# Side-chain replacements in an antibody against a carrier domain

The target was a carrier domain-containing protein from Actinomycetes.

Target sequence: MTRSEVRTVLLDAVRELRPEFAGLRLTGNEHLGAELGLDSVARVELLVVLEEEFGIEDEVDPRIFMTPATVNALVDQIVVAEGVCR

Starting antibody Fv, numbered sequentially along each chain: VH: QVQLQQSGPRLVRPSQTLSLTCAISGDSISSKGFTWSWIRQSPSRGLEWLGRTLVTLIASNDYAVSVKSRITVNPDTSRNQFTLQLNSVTPEDTALYYCARFPGYFSRLRDYDDDYWGQGTLVTVSS VL: QSALTQPASVSGSPGQSITISCTGTSSDVGYLNYVNWYQQHPDKAPKVLLYEVSKRPSGVSSRFSGSKSGNTASLTISGLQAEDQADYHCSSRGVNNGYVFGGGTKLTVL

Structure prediction before any mutation:
């Protein structure tokens, strides 16, 4: 699992929830709450999407999705937590 | 086979807190891909979603803007239930209250095709 | 006011087809394909008939069908039966990721 793969999954999940962003170029530096408008439940569901996609059940602290964060910052923490730095 | 069983008082005085409980059988409150909601129904407003909880290792809650300042939804994983608390009620809060299991936001998490609702609790707010 | 507009009532005779409309905006019904329809008999909780505009849960008759065009979703009940007499509600996701409901439609089977 690479940083690029994790980032792609998270950005695709954001676009699924907020399709008005599908025509916009998301860099991953957008804040999930303040800029992308995701409520706290939607942000935690991003973790569920990641766990299902990569088979990493219970390896990621859900609280990292509750803090003010960007997609890229979350990718960095997820890759470190899995012990996979690529 | 999932069942949602509601309980709580049916008469509440103005300014008090409305408190209802939804007990879950046949599923876990922490089941992935689902959220747990409170909805109310009145003749004047029809169905109105109030809020929800999503339970993983922690709980995450969202509330409707109209009640956000007064509402709390509390999951209890050890009892497999969740509660509604609505503070400072007025007669306009008189309604039939339901709990329900709804799918989450993401389509890949919604590979089932049913919602489950509790039986409903008519709560009257009056002096 | 409910966020989604439904007719207050509709009626039909056994064997006929009827259609119930649900009109929202480009920010809800016209925005996403997360339109649901619920059937509610007297003294019962609502029960989902259709989800994602047109998908039927297991056990729901194929007499119930759904569609969407622009900001209007439609529920069609073909081969109307006496037990179809109920209230019907549409819902969509709200502007801020919440749920919004229509005002409901009372179907009378004559």
């Amino acid at each position: 699992m690479t940083r690029s793969e994790v980032r792609t999954v998270l950005l695709d999940a954001v676009r699924e929830l907020r399709p008005e962003f599908a025509g916009l170029r998301l860099t991953g530096n957008e804040h999930l709450g303040a800029e992308l408008g995701l409520d706290s439940v939607a942000r935690v569901e991003l973790l569920v999407v990641l766990e299902e996609e990569f088979g990493i059940e219970d390896e990621v602290d859900p609280r990292i999705f509750m803090t003010p964060a960007t997609v890229n910052a979350l990718v960095d923490q997820i890759v470190v937590a899995e012990g996979v730095c690529r | 086979q999932v069942q949602l069983q509601q309980s709580g008082p049916r008469l509440v005085r103005p300014s008090q807190t409305l408190s209802l409980t939804c007990a879950i059988s046949g599923d876990s409150i922490s089941s992935k891909g689902f959220t747990w909601s409170w909805i109310r129904q009145s003749p004047s407003r029809g169905l109105e979603w109030l809020g929800r909880t999503l339970v993983t290792l922690i709980a995450s809650n969202d509330y409707a803007v109209s009640v956000k300042s007064r509402i709390t939804v509390n999951p209890d994983t050890s009892r497999n239930q969740f509660t509604l608390q609505l503070n400072s009620v007025t007669p306009e809060d008189t309604a039939l209250y339901y709990c329900a299991r709804f799918p989450g936001y993401f389509s890949r998490l919604r590979d089932y095709d049913d919602d489950y609702w509790g039986q409903g609790t008519l709560v009257t707010v009056s002096s | 006011q409910s966020a989604l507009t439904q007719p207050a009532s509709v009626s039909g005779s056994p064997g006929q087809s009827i259609t119930i409309s649900c009109t929202g905006t480009s920010s809800d019904v016209g925005y996403l394909n997360y339109v649901n329809w619920y059937q509610q008999h007297p003294d019962k909780a609502p029960k989902v008939l259709l989800y994602e505009v047109s998908k039927r849960p297991s056990g729901v008759s194929s007499r119930f069908s759904g569609s969407k065009s622009g900001n209007t979703a439609s529920l069609t009940i073909s081969g109307l039966q006496a037990e179809d007499q109920a209230d019907y509600h549409c819902s969509s996701r709200g502007v801020n990721n919440g749920y919004v409901f229509g005002g409901g439609t009372k179907l009378t089977v004559l």

All structures and effects described here were predicted by a model, and none was checked by experiment.

## The third loops of the heavy and light chains

The first variant changed heavy-chain arginine 108 to tyrosine, with essentially no effect on predicted binding. The arginine had formed a salt bridge with target Glu16 and touched Val49, whereas the tyrosine simply lay against Glu16. New contacts elsewhere, with target Glu52 and Glu57, may have offset the lost charge pair. The starting design remained the template, the design on which further replacements were made.

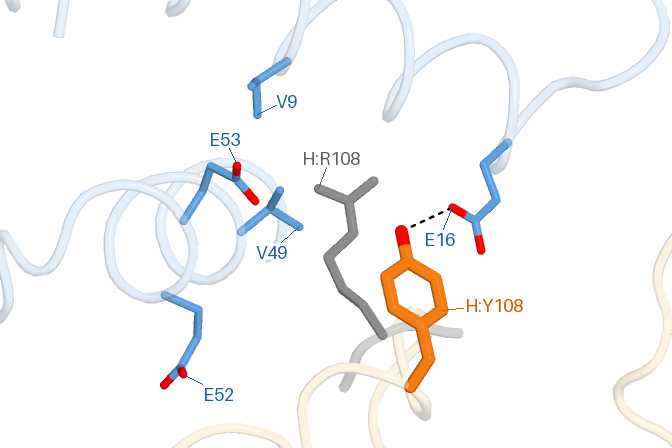
Heavy-chain arginine 108 to tyrosine near target Glu16 and Val49, with the old side chain gray, the new one orange and target residues blue. Here and below, any dashes link polar atoms that lie close in one sampled model; some don't hold up in repeat predictions, and the text doesn't count them.

Light-chain arginine 93 to phenylalanine, together with light-chain asparagine 97 to arginine, was predicted to weaken binding greatly. Arg93 had only grazed target Leu17, and Asn97 had no consistent partner, yet the model could no longer place the antibody reliably. Those sparse contacts did not explain the loss, and neither replacement was kept.

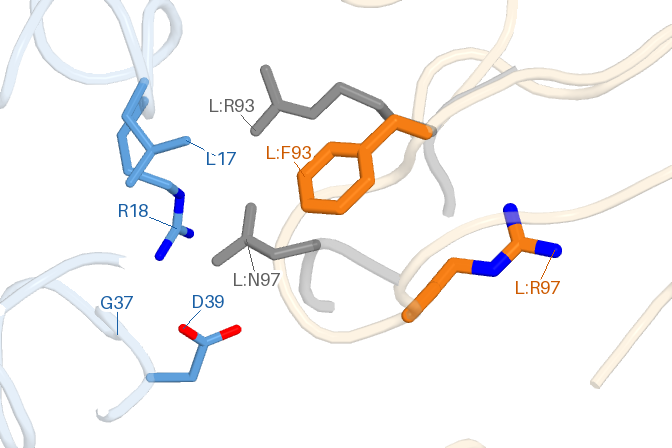
Light-chain arginine 93 to phenylalanine and asparagine 97 to arginine, overlaid on the template's pose near target Leu17 and Asp39.

## Around the target helix carrying Val41 and Glu45

Three heavy-chain replacements, leucine 54 to tryptophan, serine 60 to glutamine and asparagine 61 to phenylalanine, gave a large predicted loss. Leu54 and Ser60 had both rested on target Val41 and Val44, while Asn61 made a backbone hydrogen bond with target Ser40. All three side chains grew, so crowding was plausible, although no dependable complex emerged to show it. The template stayed unchanged.

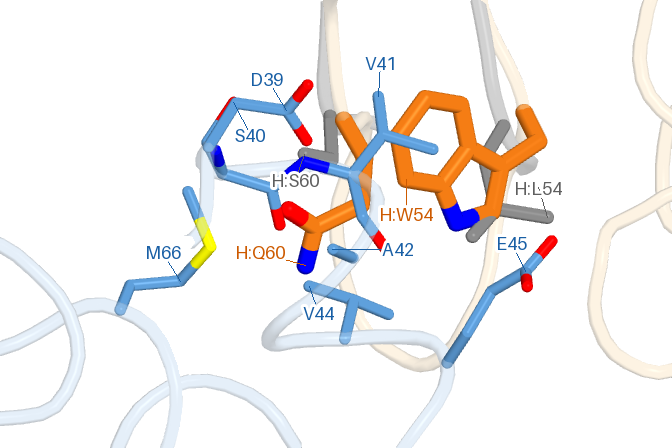
Heavy-chain leucine 54 to tryptophan and serine 60 to glutamine, overlaid on the template's pose beside target Val41 and Val44.

Changing heavy-chain serine 60 to lysine, tyrosine 105 to alanine and phenylalanine 106 to aspartate made the antibody far less likely to bind, by the model. The two rings had covered a largely nonpolar target surface that included Leu17, Ala42 and Leu46. The variant had no settled binding position and was dropped. Putting a carboxylate among those residues and beside target Glu45 may have been costly, but the three effects could not be separated.

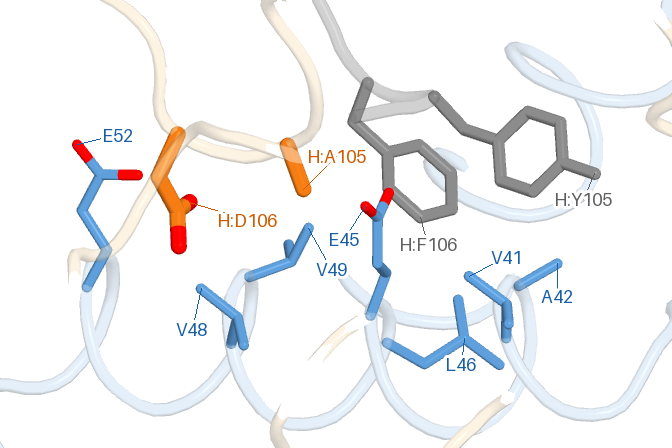
Heavy-chain phenylalanine 106 to aspartate and tyrosine 105 to alanine, superimposed on the template's pose near target Ala42, Glu45 and Leu46.

Heavy-chain phenylalanine 106 to proline with light-chain tyrosine 31 to phenylalanine was computed to be strongly unfavorable. Heavy-chain Phe106 had reached among target Ala13, Leu17, Leu46 and Val49, and light-chain Tyr31 had hydrogen-bonded to target Glu20. Proline is short and constrains the backbone, while phenylalanine lacks tyrosine's hydroxyl. Either could have contributed to the uncertain docking, and both were discarded.

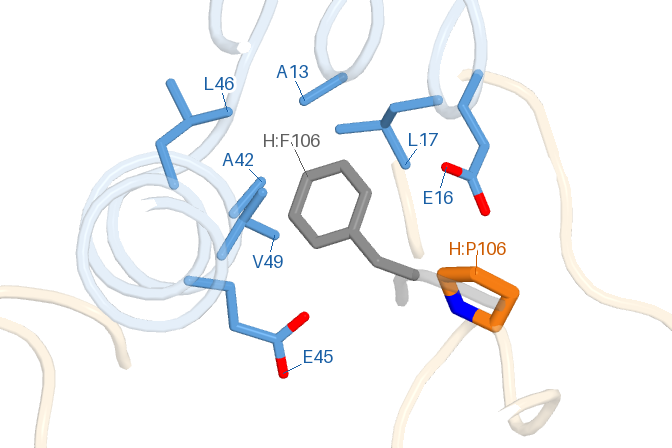
Heavy-chain phenylalanine 106 to proline, laid over the template's pose among target Ala13, Leu17, Leu46 and Val49.

The next variant combined heavy-chain leucine 54 to phenylalanine, tyrosine 105 to tryptophan and leucine 109 to phenylalanine, and was predicted to destabilize the complex severely. The original residues had lined the target helix from Val41 to Val48, with Tyr105 also hydrogen-bonding to target Asp39. Together the larger side chains may have been too bulky, though without a reliable structure none could be singled out. The template was retained.

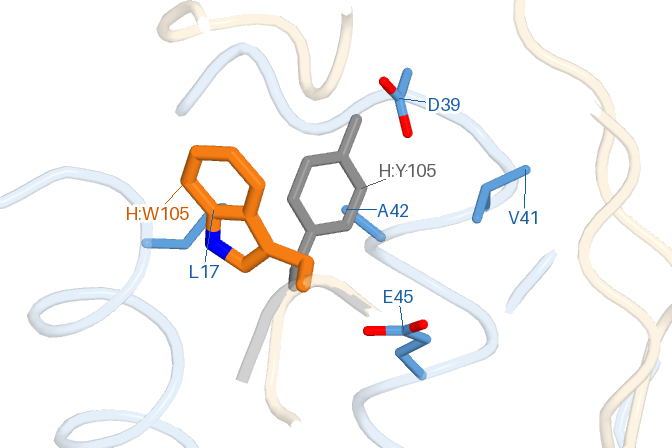
Heavy-chain tyrosine 105 to tryptophan, overlaid on the template's pose near target Leu17, Asp39 and Glu45.

Heavy-chain serine 60 to alanine, made alone, was predicted to strengthen binding. Alanine touched the same target residues as serine, Val41 and Val44, and heavy-chain Leu109 gained a contact with target Glu52. Valine side chains offer a hydroxyl no hydrogen-bond partner, so a small nonpolar group probably suited this spot better. This variant became the template.

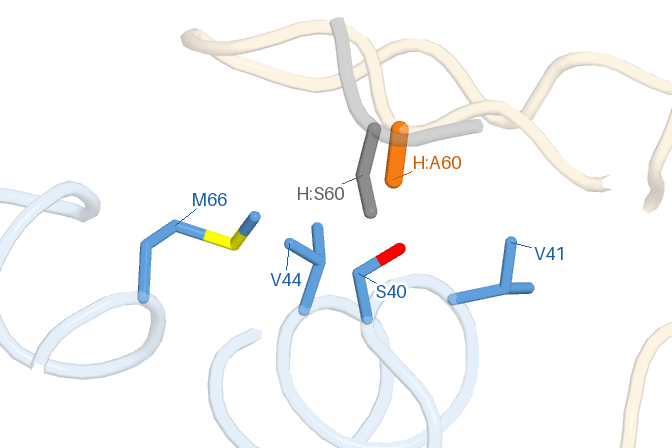
Heavy-chain serine 60 to alanine beside target Ser40, Val41, Val44 and Met66.

Pairing heavy-chain leucine 54 to asparagine with serine 107 to arginine brought a large predicted loss. Leu54 had lain against target Val41, Val44 and Glu45, whereas Ser107 only brushed target Glu16 in this template. A polar amide may have been a poor match for the valines, or the long arginine hard to accommodate. The model found no convincing arrangement, and the pair was set aside.

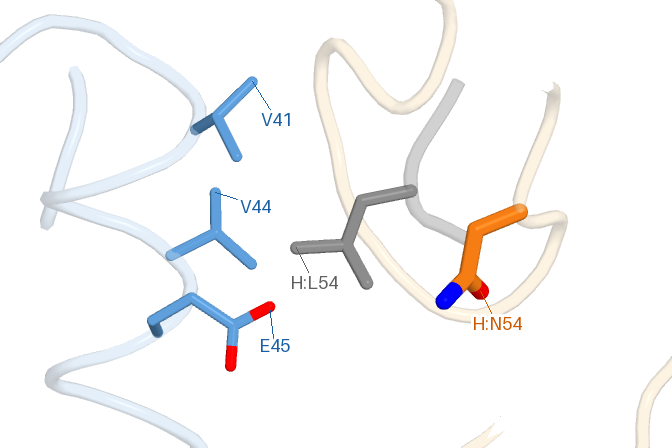
Heavy-chain leucine 54 to asparagine next to target Val41, Val44 and Glu45.

Heavy-chain leucine 54 to glutamate and phenylalanine 106 to serine, joined by light-chain tyrosine 31 to glutamate, were computed to be highly unfavorable. The heavy-chain replacements removed nonpolar side chains from target Val44 and Leu46, respectively, and light-chain Tyr31 had hydrogen-bonded to target Arg18 and Glu20. The new glutamates also risked repulsion from target Glu45 and Glu20. No trustworthy complex was available to test these explanations, and the template stood.

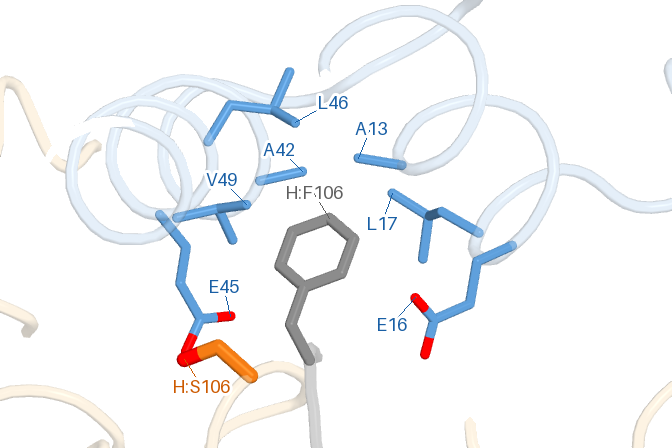
Heavy-chain phenylalanine 106 to serine, superimposed on the template's pose near target Ala13, Leu17 and Leu46.

## Heavy-chain loops across target Asp39 to Arg63

With heavy-chain isoleucine 58 to tyrosine and glycine 104 to lysine, the model judged the antibody much less likely to bind. Ile58 had sat against target Pro62 and Arg63, and Gly104 had just reached target Glu45. Lysine might have paired with that glutamate, but the variant could not be docked with confidence. Added bulk at either site was a possible cause, and neither replacement went forward.

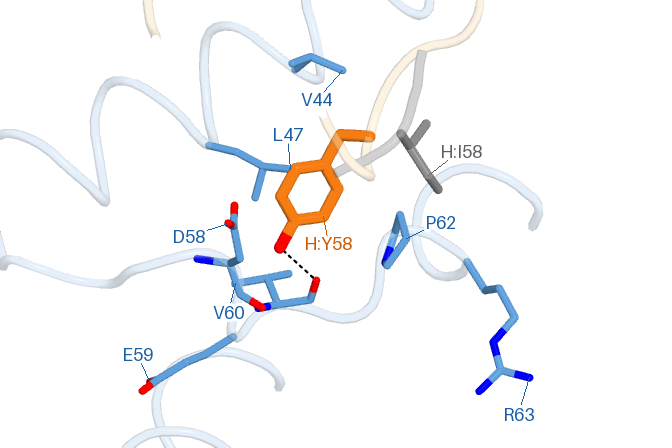
Heavy-chain isoleucine 58 to tyrosine near target Val44, Pro62 and Arg63.

Heavy-chain leucine 54 to tyrosine plus leucine 109 to valine was computed to be roughly neutral. Tyr54 kept the contacts with target Val41, Val44 and Glu45. The shorter Val109 still met target Val48, Val49 and Glu52 but no longer reached Glu45. An aromatic ring could evidently fit at heavy-chain position 54, though the template was left as it was.

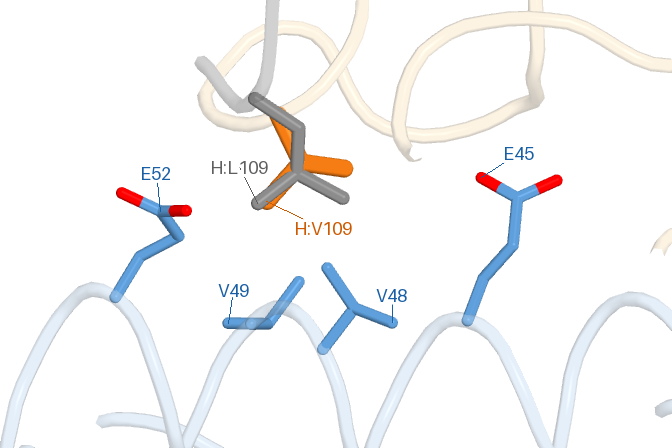
Heavy-chain leucine 109 to valine alongside target Glu45, Val48, Val49 and Glu52.

Changing heavy-chain glycine 33 to histidine, arginine 52 to serine and arginine 108 to aspartate was predicted to weaken binding sharply. Gly33 had scarcely met target Glu45, but Arg52 had formed a salt bridge with target Asp39, and Arg108 had leaned on target Val49. Removing positive charge and adding negative charge probably suited this acidic surface poorly. The variant's placement was unresolved, and it was not adopted.

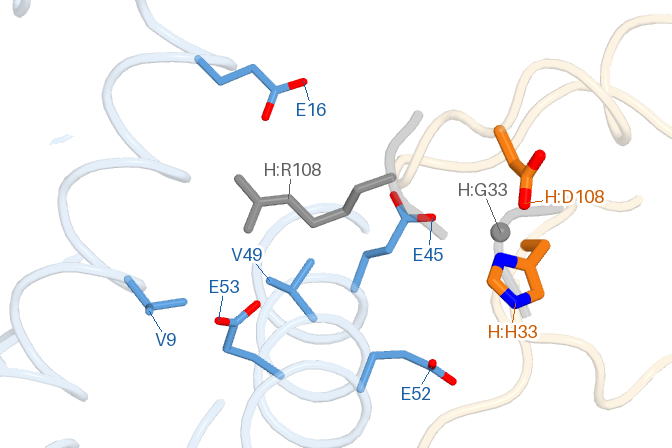
Heavy-chain arginine 108 to aspartate and glycine 33 to histidine, overlaid on the template's pose near target Glu16, Glu45, Val49 and Glu52.

Heavy-chain leucine 54 to phenylalanine with tyrosine 105 to aspartate produced a large predicted gain. Phe54 retained target Val41, Val44 and Glu45 and extended to Val48. Asp105 kept a backbone hydrogen bond with target Glu45 and a contact with Leu17, but gave up tyrosine's packing on Val41 and Ala42 and its hydrogen bond to Asp39. Meanwhile, heavy-chain Asp62 gained hydrogen bonds to the backbone of target Ser40 and Val41.

Heavy-chain Asp105 lay close to target Asp39 and Glu45, so charge alone would have argued against it. Broader packing at position 54 and a closer fit nearby may have outweighed the repulsion. Phe54 had also appeared in a strongly unfavorable combination, so the credit belonged to the pair. Both joined Ala60 in the template.

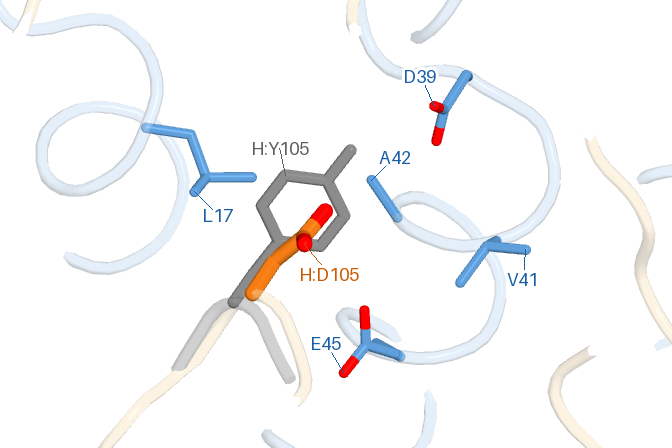
Heavy-chain tyrosine 105 to aspartate among target Leu17, Asp39, Val41, Ala42 and Glu45.

## The edge near target Pro62

Heavy-chain leucine 57 to isoleucine and glycine 104 to asparagine were together predicted to destabilize the complex markedly. The antibody shifted, moving residue 57 from target Pro62 to Leu47, while Asn104 only skimmed target Glu45 and Val48. Heavy-chain Arg52 switched its salt bridge from target Asp39 to Glu45, and heavy-chain Lys32 lost its hold on target Val48 and Glu52. Different branching or the loss of a flexible glycine may have disturbed the fit. Neither replacement was kept.

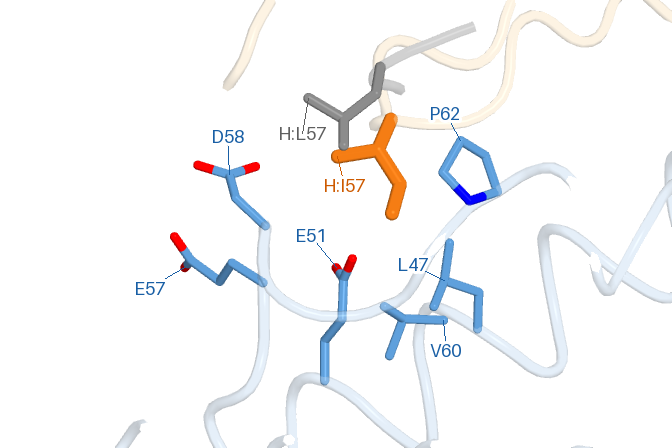
Heavy-chain leucine 57 to isoleucine near target Leu47 and Pro62.

On its own, heavy-chain leucine 57 to arginine left the antibody about as likely to bind, by the model. Arginine preserved the contact with target Pro62 and added salt bridges to Glu51 and Asp58, plus a hydrogen bond to the Val60 backbone. The cost of stripping water from these charges and ordering a long side chain may have cancelled the benefit. The template kept its leucine.

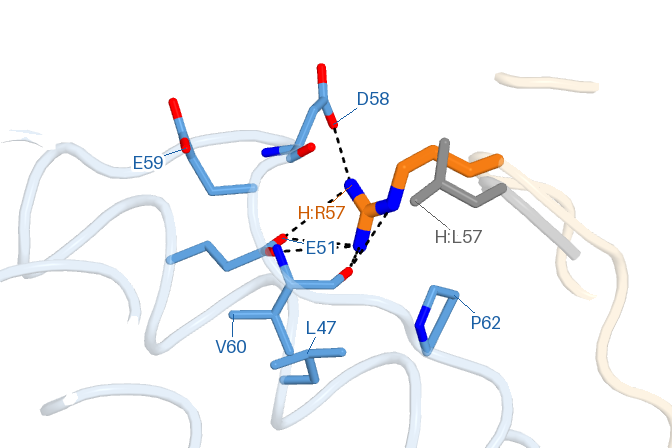
Heavy-chain leucine 57 to arginine with target Glu51, Asp58, Val60 and Pro62.

## The heavy-chain third loop between target Leu17 and Glu45

Heavy-chain aspartate 105 to serine was a predicted loss. Serine kept the backbone hydrogen bond with target Glu45, added another hydrogen bond to it and removed the close approach of like charges, but no longer packed against Leu17 or Glu45. That packing may have mattered, although the contacts did not clearly account for the result. Asp105 stayed in the template.

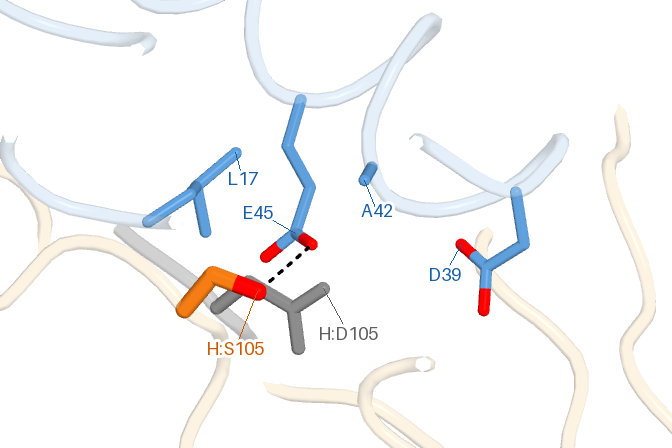
Heavy-chain aspartate 105 to serine near target Leu17, Asp39 and Glu45.

Combining heavy-chain aspartate 105 to alanine with serine 107 to asparagine was computed to be unfavorable. Ala105 retained only the backbone hydrogen bond with target Glu45, and Asn107 lost the hydrogen bonds that serine made to target Glu16 in this template. Heavy-chain Arg108 also came away from target Val49. Either replacement could have been responsible, and the template was unchanged.

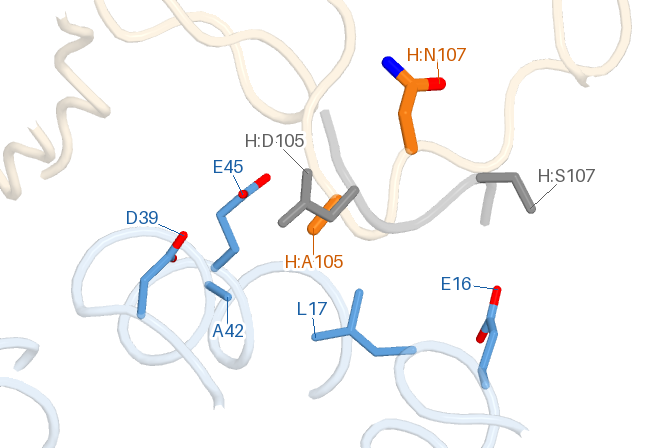
Heavy-chain aspartate 105 to alanine and serine 107 to asparagine beside target Glu16, Leu17 and Glu45.

Heavy-chain glycine 33 to arginine and phenylalanine 106 to leucine, along with light-chain valine 95 to proline, were predicted to stabilize the complex. Heavy-chain Arg33 formed a salt bridge with target Glu52 where glycine had no steady partner, though heavy-chain Lys32 lost its bridges to target Glu52 and Glu57. Heavy-chain Leu106 still covered target Ala13, Leu17 and Leu46, losing Val49 but gaining a backbone hydrogen bond with Glu45. Heavy-chain Asp105 lost its contact with target Leu17, suggesting that this contact was not essential. Light-chain Pro95 only grazed target Arg18 and Gly37. No contribution was isolated, and all three replacements were carried forward.

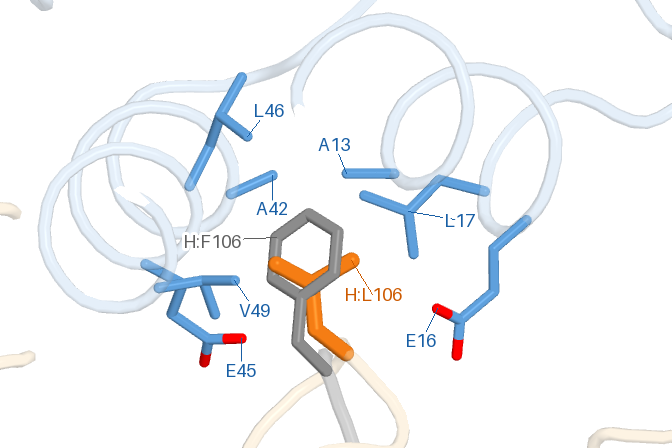
Heavy-chain phenylalanine 106 to leucine among target Ala13, Leu17, Glu45 and Leu46.

## The whole interface

That variant was the best overall and, by the model, far more likely to bind than the starting antibody. It carried heavy-chain Arg33, Phe54, Ala60, Asp105 and Leu106 with light-chain Pro95, and its interface was predicted with confidence.

Final sequence: VH: QVQLQQSGPRLVRPSQTLSLTCAISGDSISSKRFTWSWIRQSPSRGLEWLGRTFVTLIAANDYAVSVKSRITVNPDTSRNQFTLQLNSVTPEDTALYYCARFPGDLSRLRDYDDDYWGQGTLVTVSS VL: QSALTQPASVSGSPGQSITISCTGTSSDVGYLNYVNWYQQHPDKAPKVLLYEVSKRPSGVSSRFSGSKSGNTASLTISGLQAEDQADYHCSSRGPNNGYVFGGGTKLTVL

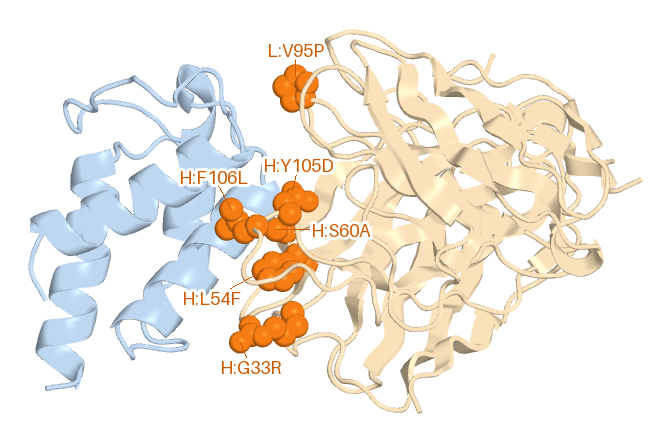
The final complex, with the target pale blue, the antibody pale orange and side chains that differ from the start as orange spheres.

The predictions favored nonpolar side chains of suitable size on two target patches. Around target Val41 and Val44, these were a small alanine at heavy-chain position 60 and phenylalanine at 54, where leucine and tyrosine also fitted. Against target Ala13, Leu17 and Leu46, heavy-chain position 106 accommodated leucine or phenylalanine. Next to it, aspartate was preferred to serine at 105 despite its acidic neighbors.

Around those patches, the favored design paired heavy-chain Lys32, Arg33, Arg52, Arg108 and Arg110 with target Asp58, Glu52, Asp39, Glu53 and Glu16, respectively. It also kept hydrogen bonds from heavy-chain Ser107 to target Glu16 and from light-chain Tyr31 to target Arg18 and Glu20. Extra salt bridges from heavy-chain position 57 brought no predicted gain.

In the heavy chain, the predictions argued against asparagine or glutamate at 54, long side chains at 60, polar residues or proline at 106, replacing Gly104, removing several positive charges and enlarging several contact residues at once. Each of those warnings came from combined replacements, so they were less certain than the isolated preferences for Ala60 and Asp105 over serine.